# Mutating an antibody Fv against an Oerskovia GATA-type domain-containing protein

The target is a GATA-type domain-containing protein from Oerskovia, possibly a single domain of it.

Target sequence: MFIDVTCRVCGWSDPGDPEELWHGGTPLYTICDCCGSESGVQDVSWRTALRARKAWVDAGAPWSAPGARPADWDLSAQLEKVRNRRVPTPG

Starting Fv, numbered sequentially along each chain: VH: QVQLVQSGAEVKKPGSSVKVSCKASGGTFTDRGIHWVRQAPGQGLEWIGRIKPRYDYTNYNQKFKGRATITADKSTSTAYMELSSLRSEDTAVYYCARIENINTQIFDYWGQGTLVTVSS VL: QIQLTQSPSSLSASVGDRVTITCSASSSIAYVYWYQQKPGKAPKAWIYYTSNLESGVPSRFSGSGSGTDYTLTISSLQPEDFATYYCQQDGGNLRTFGGGTKVEIK

The predicted pose of the binder on its target:
């Protein structure tokens, strides 16, 4: 299994019902419930993903879909995870 | 292993509402979304929306936003789809469906279908 | 939003014939799914990610395509293959089905 379900901008993945964001390097244009970034748009490069992450954090890291937010969600833990993650080259 | 059993057929008048149930067994109810798909007589399949029972979070086809309400009861492992302001074109078989194999993302489990007939 | 157009809407063929069903997307997509549905029954998952057969699907079925044009092929039609076949795509947080292709034995 190698479906890409983790948002390259904010590091979110739904542990209960993950949605594929990229398939074999091809974006699916899925909107992240957490940061609102669309696969194939904000996350096409390391630089654009980082810019989108900074903008989202600077805005207070609002959830695009608040109903999907876990009660124990921890922004700092999620950011540490995504900052340590190697981002694959699209395509 | 997973089974989806739906409530029985319903006959409704225009302007009323219907609520179809989908009881899931085998597997963990909160681990996957429950999707609703309908099929009018002699027509194709149309996705209505889904619920993620873990977070009680829903996502709808825009066509049905405002008329469809999908809910879940974790204690009974049952999802519901309610459609309001019924019209004759809402006559269809309503299916619940689930993706159990996340590596394929295909609807690999389906309920038996519930016929809803809307007639004046 | 992506629209899927299947053709033909129906076809009639003899046992042993090679049958090809097409699914055309309004814009480029990464893959399609295929479902088989028999009268009075729920759809069955048949082919995922364009070309991968679900467990239990006979090897006479195959899928192919890319971009906007996808096909399901039955190499030698059998009596149990009479059904309606639907393509489906996901993406943009939506799931969209084609209109279906009904396969009948001549």
């Amino acid at each position: 299994m190698f479906i890409d379900v983790t948002c390259r901008v904010c590091g979110w993945s739904d542990p209960g019902d993950p949605e594929e964001l990229w398939h074999g390097g091809t974006p699916l244009y899925t909107i992240c419930d957490c940061c609102g970034s669309e696969s194939g748009v904000q996350d096409v490069s390391w630089r654009t993903a980082l810019r989108a992450r900074k903008a989202w954090v600077d805005a207070g890291a609002p959830w695009s879909a608040p109903g999907a937010r876990p009660a124990d969600w921890d922004l700092s833990a999620q950011l540490e995870k995504v900052r340590n993650r190697r981002v694959p080259t699209p395509g | 292993q997973v089974q989806l059993v739906q409530s029985g057929a319903e006959v409704k008048k225009p302007g009323s509402s219907v609520k179809v149930s989908c009881k899931a067994s085998g597997g963990t109810f909160t681990d996957r979304g429950i999707h609703w798909v309908r099929q009018a007589p002699g027509q194709g399949l149309e996705w209505i929306g889904r619920i993620k029972p873990r977070y009680d979070y829903t996502n709808y086809n825009q066509k049905f936003k405002g008329r469809a309400t999908i809910t879940a009861d974790k204690s009974t492992s049952t999802a519901y789809m309610e459609l309001s302001s019924l019209r004759s074109e809402d006559t269809a078989v309503y299916y619940c469906a689930r993706i159990e194999n996340i590596n394929t993302q295909i609807f690999d489990y389906w309920g038996q279908g519930t016929l809803v007939t809307v007639s004046s | 939003q992506i629209q899927l157009t299947q053709s033909p809407s129906s076809l009639s063929a003899s046992v042993g014939d090679r049958v090809t069903i097409t699914c055309s997307a309004s814009s480029s997509i990464a893959y399609v799914y295929w479902y088989q549905q028999k009268p009075g029954k729920a759809p069955k998952a048949w082919i995922y990610y364009t070309s991968n057969l679900e467990s239990g699907v006979p090897s006479r079925f195959s899928g192919s395509g890319s971009g906007t044009d996808y096909t399901l092929t039955i190499s030698s039609l059998q009596p149990e293959d009479f059904a309606t076949y639907y393509c489906q795509q996901d993406g943009g947080n939506l799931r969209t089905f084609g209109g279906g292709t009904k396969v009948e034995i001549k």

All structures and binding outcomes described here are computed, not measured.

## 1. Heavy I102L

Heavy I102, in CDR-H3, rests against target M1 and P18. The model output for I102L is impaired binding, so the starting design is kept. The mutant has no reliable pose from which to read contacts. Leucine is similarly hydrophobic but branches farther from the backbone, which suggests that shape matters here.

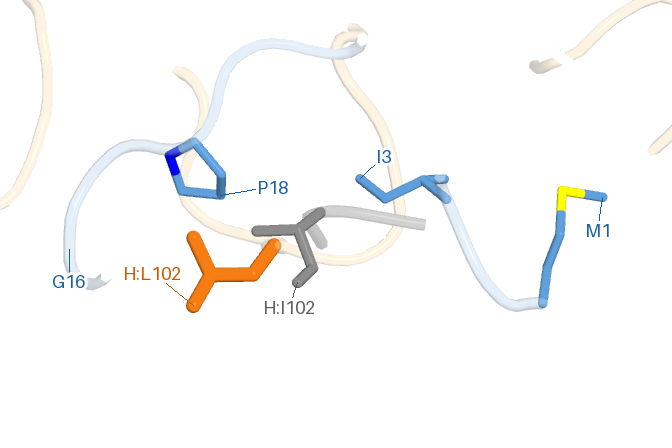
Heavy I102L, with the old side chain in gray, the new one in orange and target M1, I3, G16 and P18 in blue. These views use one predicted model apiece and draw its polar contacts as dashes; the text counts only contacts that most of the models share.

## 2. Light N93P

Light N93, in CDR-L3, hydrogen-bonds to target E19 and the I31 backbone, and lies against T30 and I31. Introducing N93P sharply decreases predicted affinity, and the mutation is dropped. The mutant cannot be placed with confidence. Proline lacks the side-chain amide and constrains the backbone, so it probably removes the hydrogen bonds and may distort the loop.

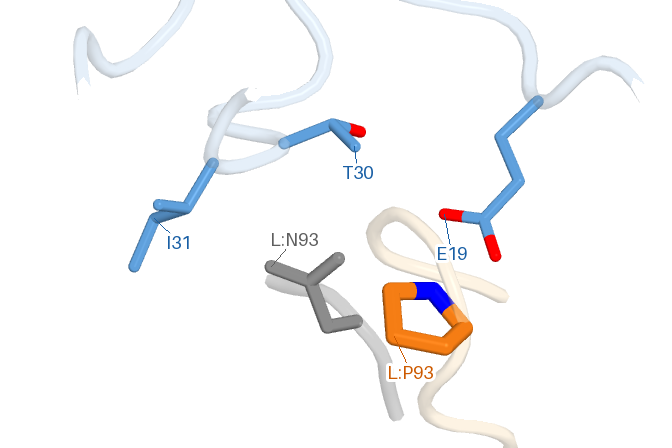
Light N93P laid onto the earlier design's pose, with target E19, T30 and I31.

## 3. Heavy D56G

Heavy D56, in CDR-H2, has no persistent contact with the target. Once D56G is introduced, the modelled interaction strengthens, and this mutant becomes the best design so far. Glycine makes no lasting contact either, although light Y49 gains packing against target M1. Direct contacts at the mutated position do not explain the gain. Removing a negative charge may ease repulsion from the acidic target surface, or glycine may let the loop settle more favorably.

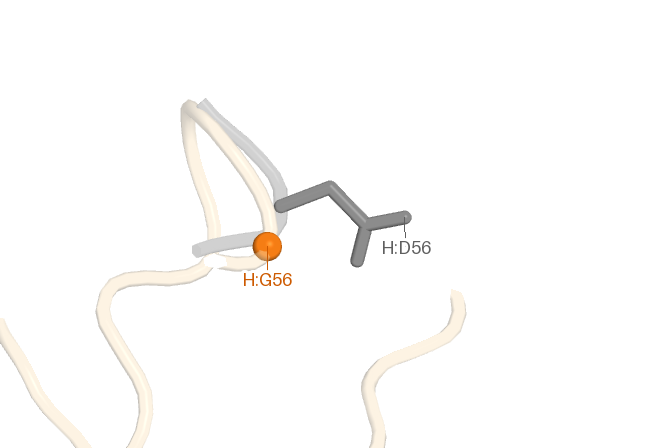
Heavy D56G, with no target residue close enough to be drawn.

## 4. Light N93G

Light N93 still bonds to target E19 and the I31 backbone while touching T30 and I31. Relative to the best design so far, N93G greatly reduces predicted binding and is discarded. No dependable pose emerges. Glycine is too small to crowd the site, so the likely cause is the loss of the asparagine's bonds and packing, perhaps with added loop mobility.

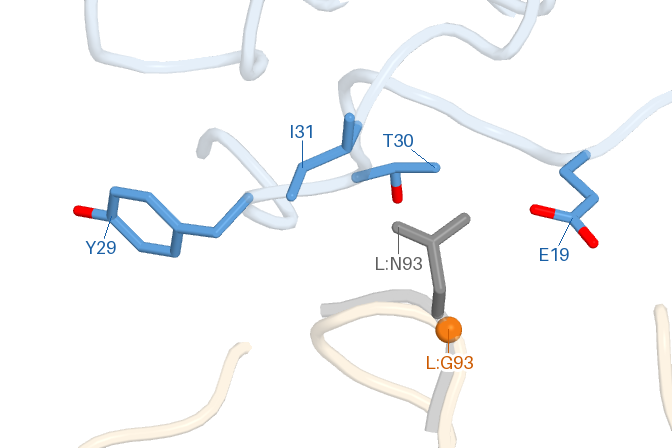
Light N93G with target E19, Y29, T30 and I31.

## 5. Light Y31G

Light Y31, in CDR-L1, hydrogen-bonds to target E20 and leans on H23 and L28. For Y31G, the model returns impaired binding, and tyrosine stays.

Glycine holds no steady contact. Heavy R32 loses its bond to the target G16 backbone, and light A30 and Y49 lose their packing against target T26 and M1, respectively. Heavy R54, N103 and Q105 pick up contacts with target G16, I3 and E20, in that order, but these apparently cannot replace the surface covered by the ring.

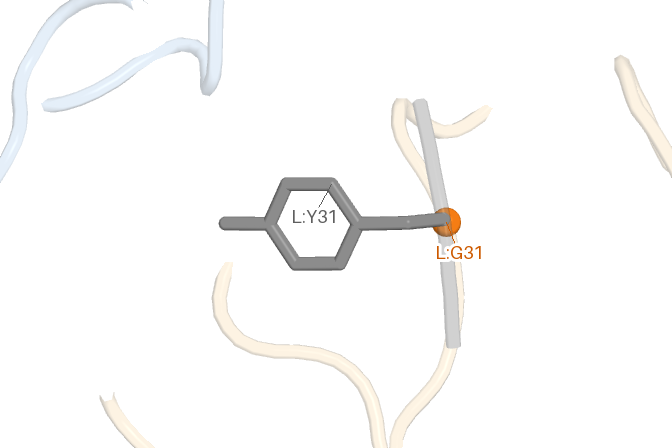
Light Y31G, with the old binder laid onto the new pose and no target residue near enough to be drawn.

## 6. Light D90N

Light D90, in CDR-L3, does not consistently touch the target. Introducing D90N increases computed affinity, and it is carried forward alongside heavy D56G. The asparagine only grazes target L28, and light Y49 loses its hydrogen bond to target E20, so the contacts offer little explanation. Because the mutation removes a negative charge while nearly preserving shape, it may lessen repulsion from the target or stabilize the loop.

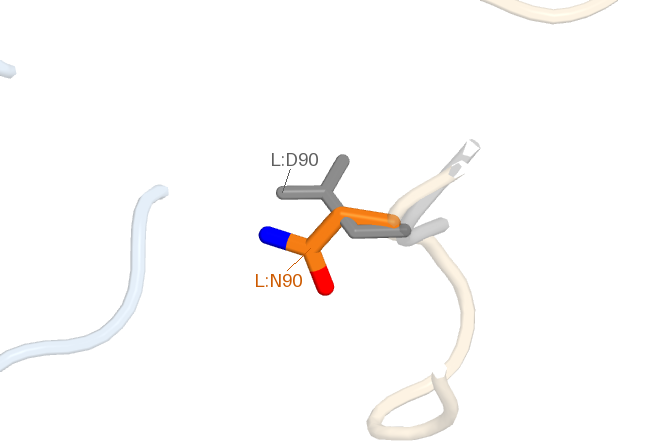
Light D90N, with no target residue within drawing distance.

## 7. Light N93W

Light N93 now touches target T30 and retains its bonds to E19 and the I31 backbone. With N93W in place, the predicted interaction weakens severely, and the mutation is not kept. Tryptophan merely brushes target E19 and makes neither bond. Its bulky ring seems unable to reproduce the geometry of a compact amide.

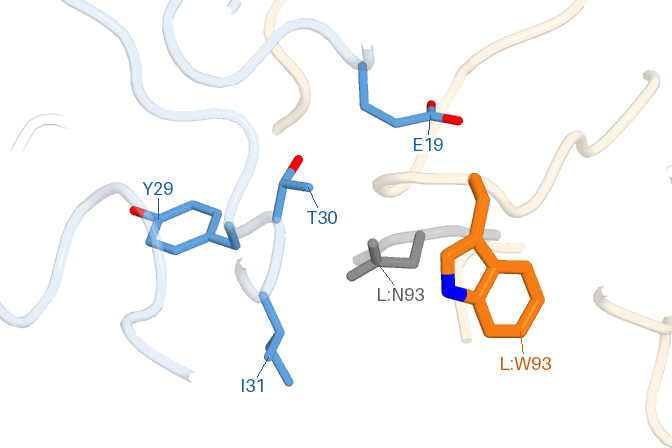
Light N93W with target E19, Y29, T30 and I31.

## 8. Heavy K52H

Heavy K52, in CDR-H2, forms salt bridges with target D14 and D33 and lies against D17. The predicted effect of K52H is to reduce binding greatly, so lysine remains. The mutant's placement on the target is uncertain. Histidine is shorter and mostly uncharged at neutral pH, which probably makes it a poor partner for this cluster of carboxylates.

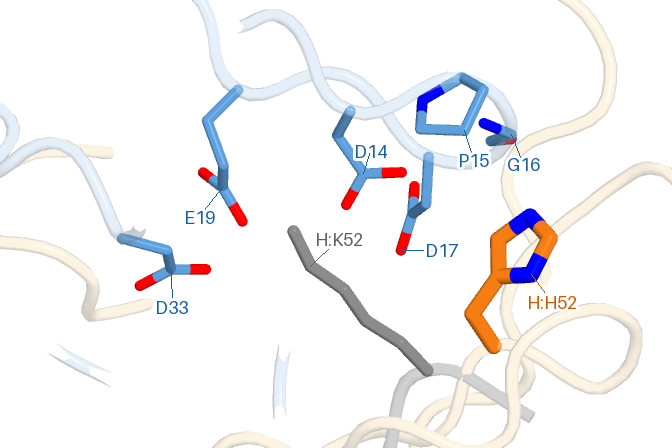
Heavy K52H with target D14, P15, G16, D17, E19 and D33.

## 9. Heavy Y57R

Heavy Y57, also in CDR-H2, sits against target D33, A65 and A68. The model output for Y57R is improved binding, and it joins heavy D56G and light D90N in the best design so far.

Arginine gives up the alanine contacts but both packs against target D33 and forms a salt bridge with it. Heavy K52 loses its own bridge to that aspartate, while light Y49 gains contact with target I3. Another positive charge beside the acidic patch plausibly outweighs the lost aromatic packing.

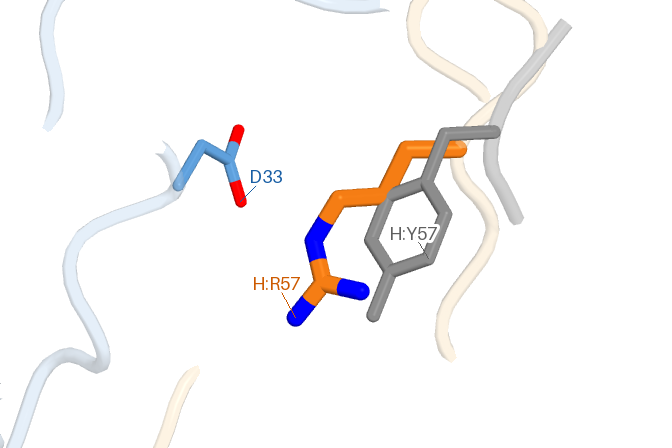
Heavy Y57R with target D33, the old binder laid onto the new pose.

## 10. Heavy K52N

Heavy K52 now forms salt bridges with target D14 and E19, bonds to the D17 backbone and packs against D17 and E19. Introducing K52N steeply decreases expected affinity, and the mutation is set aside.

Asparagine hydrogen-bonds to target D14 and touches D17 but cannot form salt bridges. Heavy R50 gains a bridge to target D17, and heavy R32 now uses its backbone to bond to the target G16 backbone. Heavy Q105 loses its bond to target P18, and light Y49 its contact with target I3. As with histidine, the likely deficit is a positive charge on a long side chain.

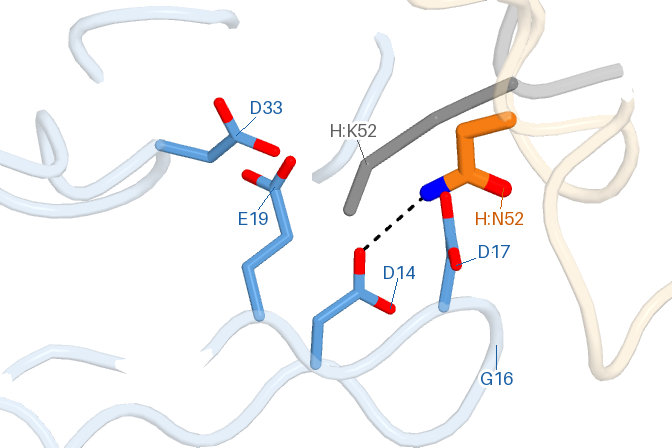
Heavy K52N with target D14, G16, D17, E19 and D33.

## 11. Heavy Q105F

Heavy Q105, in CDR-H3, touches target I3 and hydrogen-bonds to the P18 backbone. Once Q105F is introduced, the modelled interaction persists essentially unaltered, and glutamine is retained. Phenylalanine packs against target V5, P18 and E20, while light N93 loses its bond to target E19. The new packing may roughly offset the lost hydrogen bonds.

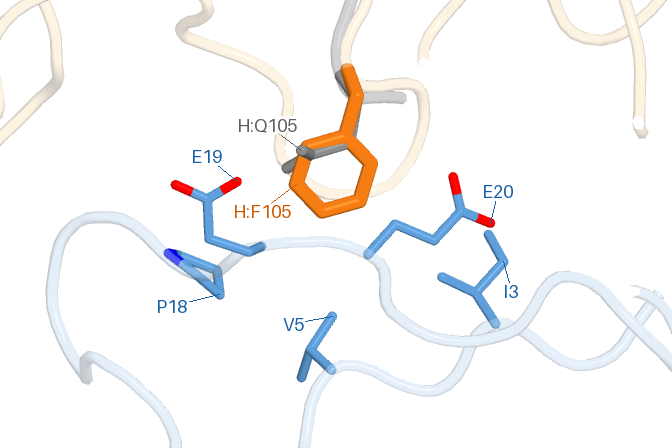
Heavy Q105F with target I3, V5, P18, E19 and E20.

## 12. Heavy N103E

Heavy N103, in CDR-H3, hydrogen-bonds to the backbone of target F2. Compared with the best design so far, N103E does essentially nothing to predicted binding and is not adopted. Glutamate rests against target F2 without the bond. This suggests that the bond contributes little and that a negative charge is tolerable near the target's N-terminus.

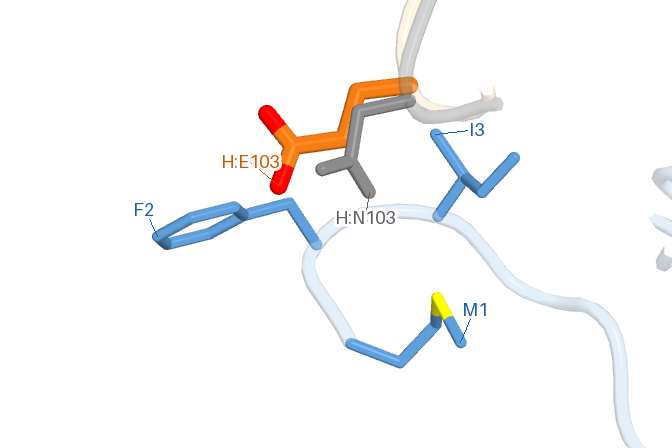
Heavy N103E with target M1, F2 and I3.

## 13. Heavy Q105P

Heavy Q105 still contacts target I3 and bonds to the P18 backbone. For Q105P, the model gives strongly impaired binding, and the mutation is dropped. No trustworthy pose is obtained. Since phenylalanine gives up the same bond without a net penalty, proline's restriction of the CDR-H3 backbone is the more likely cause.

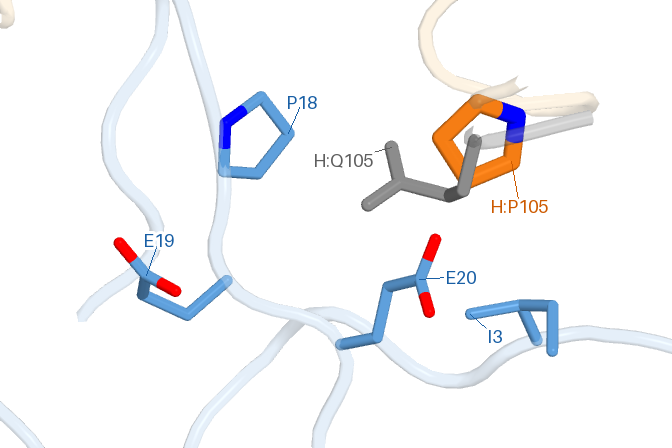
Heavy Q105P with target I3, P18, E19 and E20.

## 14. Light Y31T

Light Y31 hydrogen-bonds to target E20 and packs against E20, H23 and L28. Introducing Y31T decreases predicted affinity, so tyrosine is kept. Threonine reaches only target H23. Light Y49 regains a bond to target E20, but heavy Q105 loses its bond to the target P18 backbone. Together with the glycine mutant, this suggests that small residues cannot span the surface that tyrosine covers.

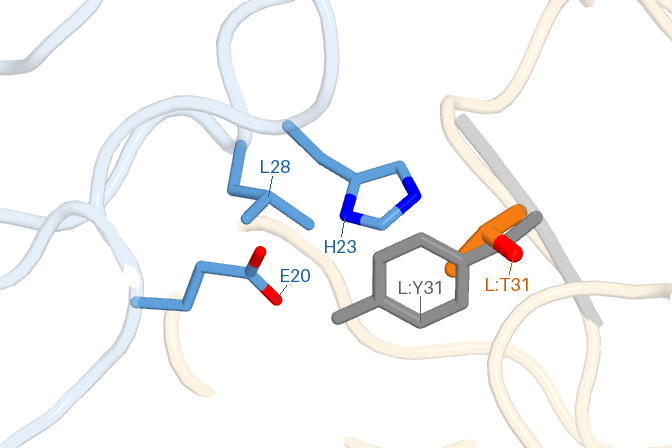
Light Y31T with target E20, H23 and L28.

## 15. Heavy K52R

Heavy K52 pairs with target D14 and E19, bonds to the D17 backbone and touches D17 and E19. With K52R introduced, the computed interaction stays about the same, and lysine is retained. Arginine keeps the backbone bond, packs against target D14 and E19, and forms salt bridges with D14, D17, E19 and D33. A long, positive side chain appears sufficient, and the extra bridges bring no clear predicted benefit.

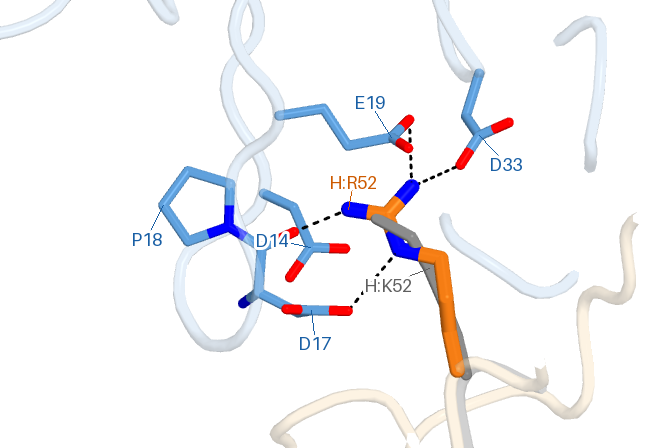
Heavy K52R with target D14, D17, P18, E19 and D33.

## 16. Heavy R57K

Heavy R57 lies against target D33 and forms a salt bridge with it. R57K has essentially no effect on predicted binding, so arginine stays. Lysine preserves the bridge without the packing, which supports the inference that charge is what matters most here.

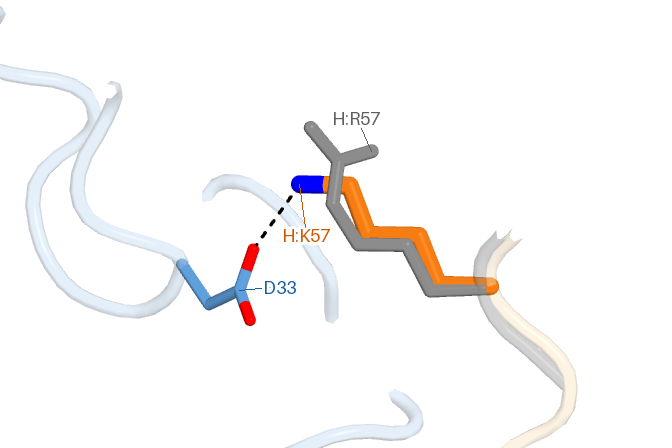
Heavy R57K with target D33.

## The final design and what the target favors

The best design overall combines heavy D56G/Y57R with light D90N. It is predicted to bind far better than the starting Fv, and its interface is modelled with confidence.

Final Fv: VH: QVQLVQSGAEVKKPGSSVKVSCKASGGTFTDRGIHWVRQAPGQGLEWIGRIKPRYGRTNYNQKFKGRATITADKSTSTAYMELSSLRSEDTAVYYCARIENINTQIFDYWGQGTLVTVSS VL: QIQLTQSPSSLSASVGDRVTITCSASSSIAYVYWYQQKPGKAPKAWIYYTSNLESGVPSRFSGSGSGTDYTLTISSLQPEDFATYYCQQNGGNLRTFGGGTKVEIK

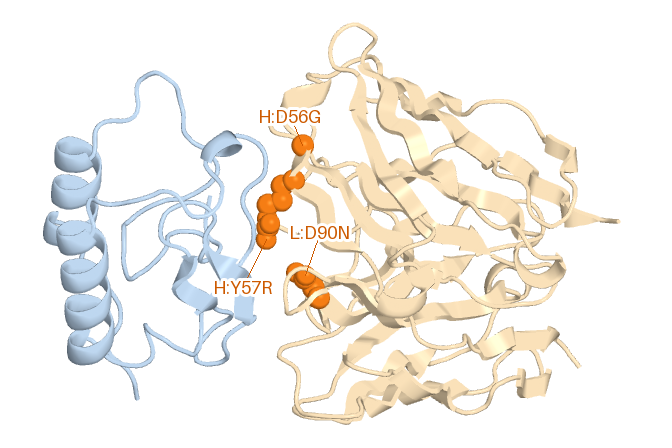
The final complex, with the target in pale blue, the binder in pale orange and the side chains that differ from the start as orange spheres.

The predictions favor long, positive side chains facing target D14, D17, E19 and D33. Lysine or arginine serves at heavy 52 and heavy 57, and heavy R50 and R54, which are not varied, add salt bridges to the same patch. Glycine at heavy 56 and asparagine at light 90 are preferred over aspartate despite making little or no contact, possibly because they remove negative charge.

On the light chain, the predictions favor asparagine at 93, where a compact amide bonds to target E19 and the I31 backbone, and tyrosine at 31, where a ring spans target E20, H23 and L28. In CDR-H3, isoleucine is preferred over leucine at heavy 102, against target M1 and P18. Heavy 103 tolerates glutamate and heavy 105 tolerates phenylalanine.

The largest predicted losses come from histidine or asparagine at heavy 52, proline at heavy 105, and proline, glycine or tryptophan at light 93. Small residues at light 31 cost less but are also best avoided.